Mutating an antibody Fv against pyridoxamine 5'-phosphate oxidase

The target is pyridoxamine 5'-phosphate oxidase from Lentzea tibetensis.

Target sequence: MCTLRPDGSPHVTPVWFVHLHDTWWICSERPNAKLRNVSADPRVSLHLEDGDHPVVAEGRAIVHRTGYPVDVVSAFRVKYGWDIDTPESVLYEVPVTKWLLSGEAQ

Starting heavy (HC) and light (LC) variable domains, each numbered sequentially: VH: EVQLQESGPSLVKPSQTLSLTCSVTGDSITKGIWSWIRKFPGNKLEYMGYILDPRNINYHPSLKSRISITRDTSKNQYYLQLNSVTTEDTATYYCASLSLMVWGAGTTVTVSS VL: DIVLTQSPATLSVTPGDSVSLSCRASQSIRRYLHWYQQKSHESPRLLIKYATTLVSGIPSRFSGSGSGTDFTLSINSVETEDFGMYFCQQSENMKLTFGGGTKLEIK

Modelled complex:
């Protein structure tokens, strides 16, 4: 996931994620630079592996600290064995606003 | 196919502990979110709580002082204990997977002297 | 707590009628609303998930609509097997809540 630093420069980190209902859900433990960057500017870019067809997408991140949706908690538990519904976690909701063509054509 | 089946007493005296077992077949309880839900006379549904694993258990606030949800992964079962029951705890009790959105058949428990 | 209010409490209809059942949430739950049917002495049966998605094996006469706070379950041409209780349930957060139910009964 790429987020924007305060100076406008990109910050790219590997992320733990699930995809549900045309929305990407990213979870990480706090504190981290992603939380600070998204809190200042919610614009994000995602470059994710989906088998042999990498996905590139843009969206705006919505930060959740509590009240995680049941399907999201379940999906992270199934995919990673990770219980994300803890005080240490930060959940990013990224509805996709733009699919980039480079991920689709391959 | 995942199946859930409740078992336990149909009659419990006031002030005693209600103990129920949910037996799960067709999937492992080590994944997913496993809950207890009850339906009162008059068709009101209440979630009671859920277990993900022994370190992540959540209870309805009104029940927190007297409810316990546990599991035994070797038996693929999870359990409800409700202490100090009253006649207001008379209900049909369901186990349910919240992840799969599948319910057991239900067991009716009457609390009566 | 997220309160789900279902209306009407009882709906009396003749087979062949088309009906709509309402569920209103006390705050936005986006599309995290699910509809269940429960017949006497049976477990709840999931009909619609995420407000609009028809569950596999459920007849196409059932449909769901809405988002945010106002949700509707529609049954086009009610059949005799459709009579029973209907509940909405939210999963917007882990503290699950249910509506009070709508009884669909024969007139």

All structures and effects on binding described here come from computation, and none has been measured.

The first variant, LC M94L, is predicted to destabilize the complex. In the parent, this CDR-L3 methionine rests against V70 and V73 on a target helix. Leucine is also hydrophobic, but shorter and branched, so it may fit those valines less well. The variant cannot be placed reliably on the target, leaving its own contacts unknown.

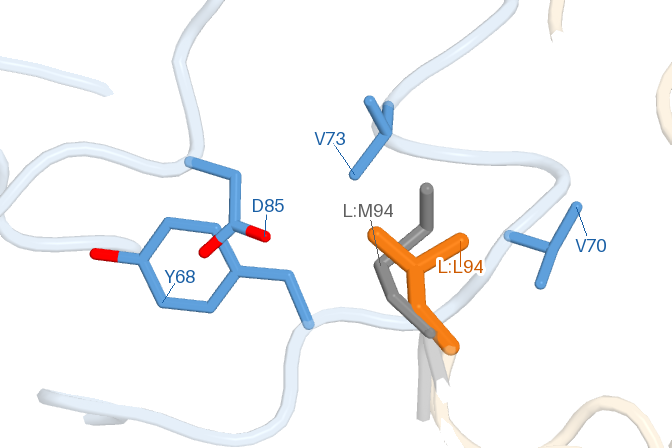
LC M94L near target V70 and V73, with the old side chain gray, the new one orange and target residues blue. The close-ups each come from a single predicted structure, whose polar contacts are dashed; the discussion ignores those that don't recur across predictions.

With LC N93H/M94L, predicted affinity decreases. The parent's LC N93 lies against G67 in a target loop, but the variant's position is uncertain. Since M94L is unfavorable alone, the pair says little about histidine.

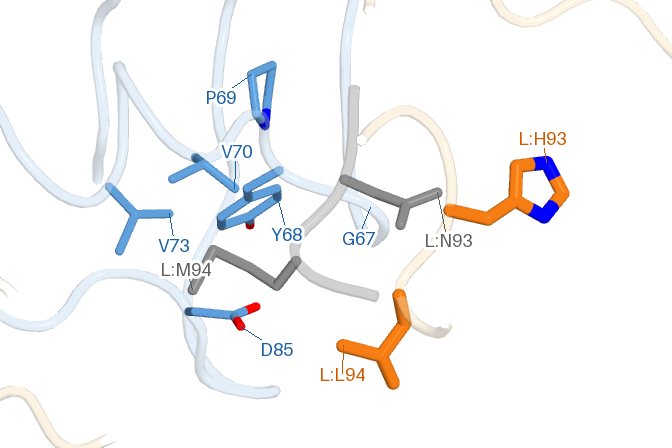
LC N93H/M94L laid onto the parent's pose, near target G67, V70 and V73.

LC E92F/M94L is expected to reduce affinity. LC E92 only grazes target G67, Y68 and P69, and no dependable binding mode shows where phenylalanine would go. Again, the leucine could account for the loss.

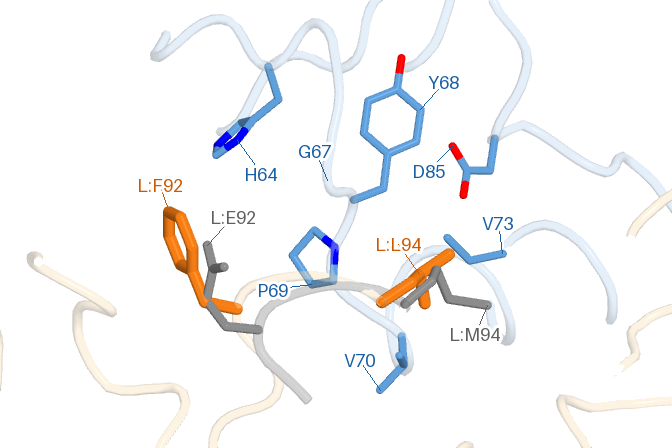
LC E92F/M94L near target H64, P69, V70 and V73.

The combination HC I33L/LC N93D is predicted to destabilize the complex. HC I33, in CDR-H1, contacts target V73 and S74, and leucine moves its branch point. Aspartate adds a charge where LC N93 meets target G67. The resulting geometry is unclear, and either mutation could be responsible.

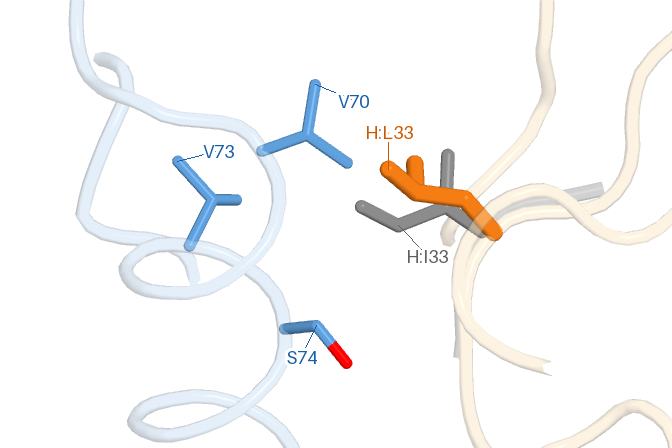
HC I33L superimposed on the parent's pose, near target V70, V73 and S74.

Predicted affinity decreases for HC S99K/LC R30T. HC S99, in CDR-H3, just brushes target S74, whereas LC R30, in CDR-L1, forms a salt bridge with E93 on a target strand. Threonine cannot supply that charge, a plausible cost, although the variant is not reliably placed and the bulkier lysine may also matter.

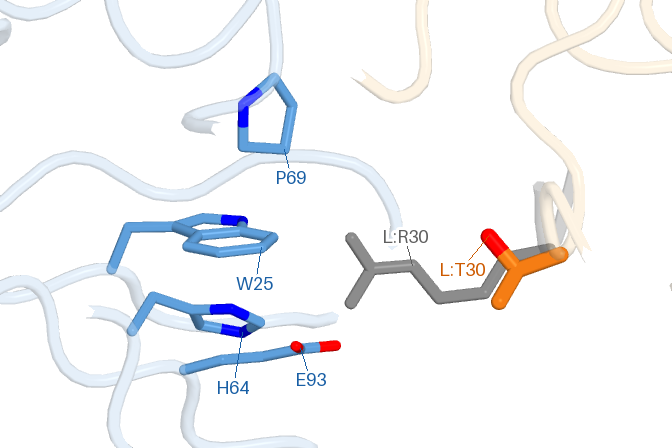
LC R30T laid onto the parent's pose, near target W25, H64 and E93.

HC L52I/LC N93E is expected to reduce affinity. HC L52, in CDR-H2, lies against target R77 and D83 and hydrogen-bonds to R77 through its backbone. Isoleucine branches closer to that backbone, while glutamate brings a charge toward target G67. With no trustworthy structure, their effects cannot be separated.

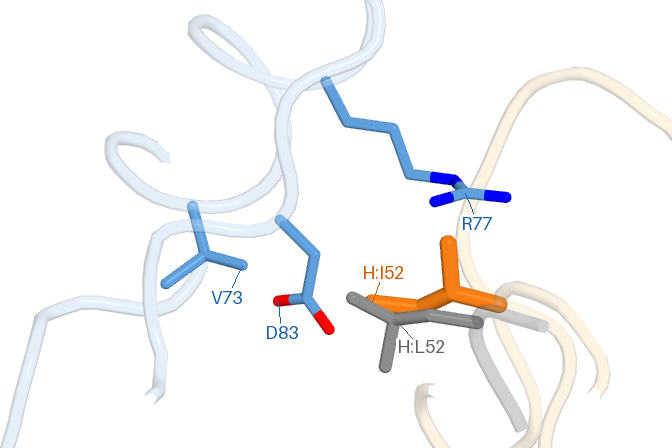
HC L52I superimposed on the parent's pose, near target V73, R77 and D83.

The CDR-L1 pair LC R31S/Y32F is predicted to destabilize the complex. LC R31 has only glancing contact with target H21, but LC Y32 sits against target P69 and D71 and hydrogen-bonds to D71. Phenylalanine lacks the hydroxyl for that bond. This is a likely explanation, though the mutations come together and the variant's placement is doubtful.

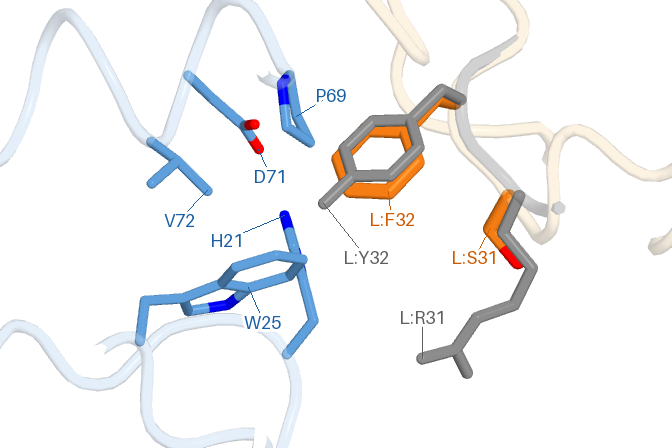
LC R31S/Y32F near target H21, P69 and D71.

For HC L52V alone, predicted affinity decreases. Valine is shorter than leucine and, like isoleucine, branches at the beta carbon. That shape may suit the surface of target R77 and D83 poorly, but no reliable pose is available to confirm it.

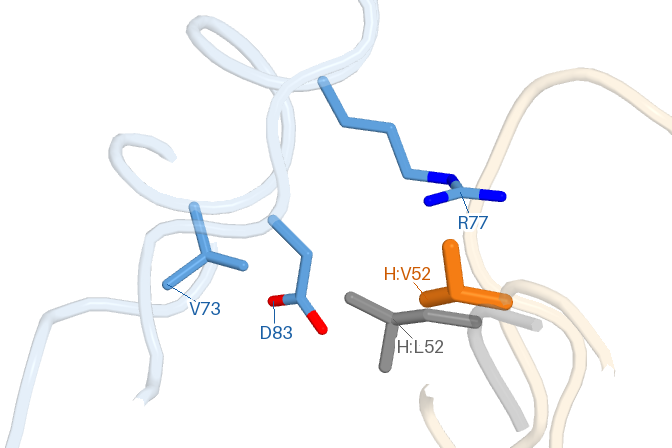
HC L52V laid onto the parent's pose, near target V73, R77 and D83.

LC N93H/L96V is predicted to stabilize the complex, and it becomes the parent. Histidine lies against target G67 as asparagine did, and valine, like leucine, only skims target V70. Elsewhere, HC D53 loses its salt bridge with target R77, HC I33 leaves target S74, and LC Y50 stops pressing against target D71. These contacts do not explain the gain, and neither mutation can be credited alone.

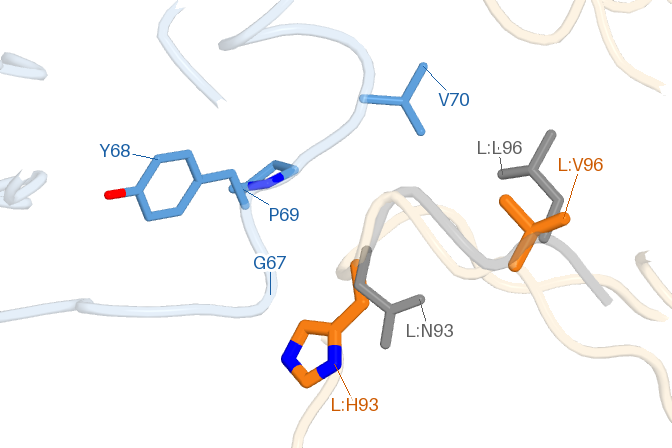
LC N93H/L96V near target G67, Y68, P69 and V70.

On this new parent, HC Y50I/LC R30K is expected to reduce affinity sharply. Isoleucine cannot make the hydrogen bond from HC Y50 to target D85. Lysine keeps the charge of LC R30, but has less reach than arginine and may pair less well with target E93. The variant has no well-defined pose, and the cost cannot be divided between the two sites.

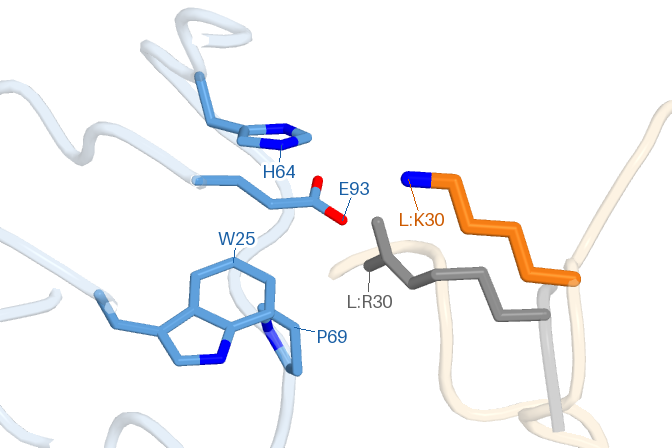
LC R30K superimposed on the parent's pose, near target W25, H64 and E93.

When LC M94L is tried on the current parent, predicted affinity again decreases. Here methionine contacts target V70 and V73 and also forms a backbone-to-backbone hydrogen bond with target Y68. The leucine variant's placement remains uncertain, but the same result on different parents suggests that an unbranched, flexible chain fits this spot better.

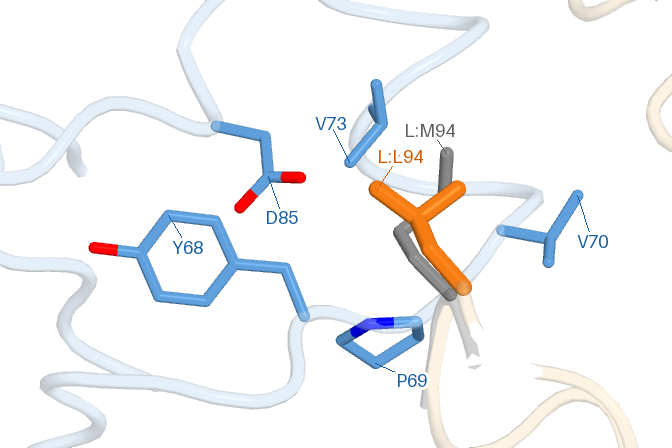
LC M94L near target Y68, V70 and V73.

HC D53S is expected to enhance affinity and is carried forward. In the parent, this CDR-H2 aspartate sits close to the like charge of target D83, no longer offset by a salt bridge to target R77. Serine hydrogen-bonds to D83 instead, and the backbone of HC G32 gains a hydrogen bond to R77. Replacing a repulsive charge with a small neutral donor probably accounts for the improvement.

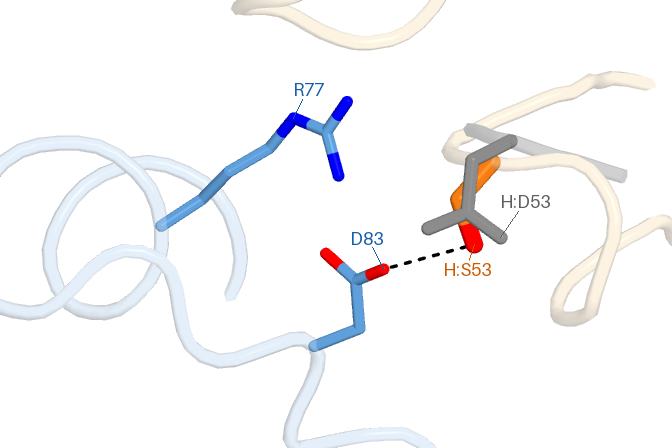
HC D53S near target R77 and D83.

With HC L52F, predicted affinity is essentially unchanged, so the parent stays. Phenylalanine preserves leucine's contacts with target R77 and D83, including the backbone bond, and also reaches target V73. However, the hydrogen bonds from HC G32 to R77 and from HC S53 to D83 disappear. The extra packing and the lost bonds may roughly cancel.

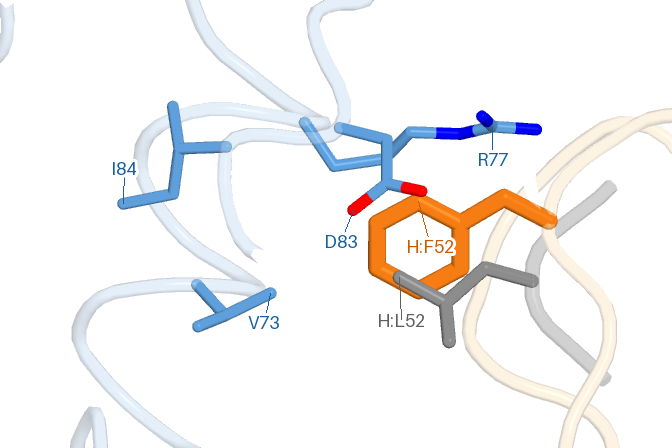
HC L52F near target V73, R77 and D83.

LC E92F by itself is predicted to stabilize the complex greatly, giving a new parent. Where glutamate hardly met the target's G67 to P69 loop, phenylalanine settles against target H64 and P69. Histidine and proline rings make good partners for an aromatic side chain, which likely explains the gain. It comes even though HC S53 loses its bond to target D83 and LC R31 loses its hydrogen bond and packing with target H21. The earlier pairing with M94L, on a different parent, gave no sign of this benefit.

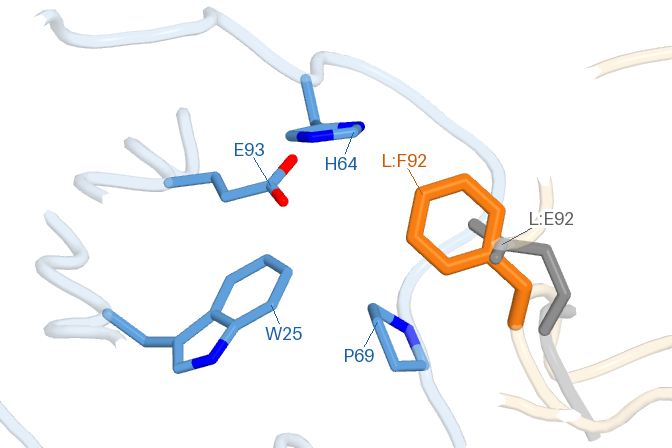
LC E92F near target W25, H64, P69 and E93.

Predicted affinity decreases with LC Y32S. Tyrosine covers target P69 and D71 and hydrogen-bonds to D71, while serine makes no persistent contact with the target. Its hydroxyl is presumably too close to the backbone to reach. Together with the variant containing Y32F, this suggests that both ring and hydroxyl are useful.

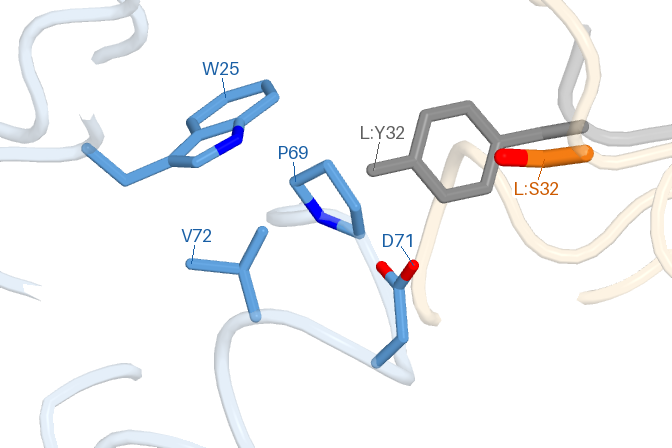
LC Y32S near target P69, D71 and V72.

HC L52W/LC H93D is predicted to destabilize the complex. Tryptophan contacts target V73, R77 and D83, but the backbone hydrogen bond that leucine made to R77 is gone. Aspartate touches target G67, as histidine did. The large ring may displace the backbone, or the new charge may be unfavorable, and the pair cannot distinguish these possibilities.

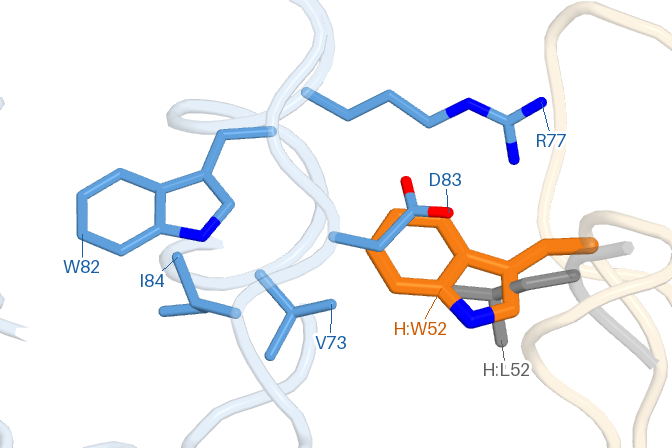
HC L52W near target V73, R77 and D83.

The best design therefore carries HC D53S and LC E92F/N93H/L96V. Its predicted affinity is far higher than that of the starting Fv, and its interface is modelled with moderate confidence.

Final sequences: VH: EVQLQESGPSLVKPSQTLSLTCSVTGDSITKGIWSWIRKFPGNKLEYMGYILSPRNINYHPSLKSRISITRDTSKNQYYLQLNSVTTEDTATYYCASLSLMVWGAGTTVTVSS VL: DIVLTQSPATLSVTPGDSVSLSCRASQSIRRYLHWYQQKSHESPRLLIKYATTLVSGIPSRFSGSGSGTDFTLSINSVETEDFGMYFCQQSFHMKVTFGGGTKLEIK

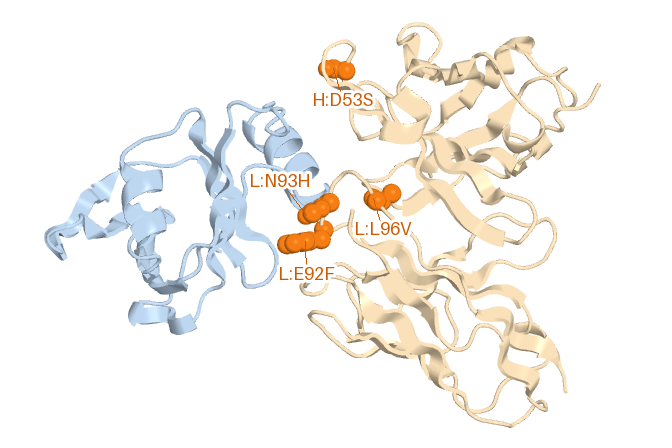
The final complex, with the target pale blue, the binder pale orange and side chains that differ from the start as orange spheres.

The predictions favor a light chain that covers the target surface from H64 to V73. They call for an aromatic ring at LC 92 against target H64 and P69, tyrosine at LC 32 for target P69 and D71, and methionine at LC 94 against target V70 and V73. The backbones of LC S91 and LC M94 bond to target V70 and Y68, and arginine at LC 30 pairs with target E93. Histidine at LC 93 and valine at LC 96 are supported only as a pair.

On the heavy chain, the favored design holds target R77 through the backbones of HC T30, G32 and L52, and target D85 through HC Y50. Leucine or phenylalanine suits HC 52, and neutral serine suits HC 53, probably because it removes a charge near target D83. The predictions argue against leucine at LC 94, serine at LC 32 and valine at HC 52. More tentatively, since the evidence comes from paired mutations, they discourage acidic residues at LC 93, isoleucine or tryptophan at HC 52, and replacing LC R30 or HC Y50.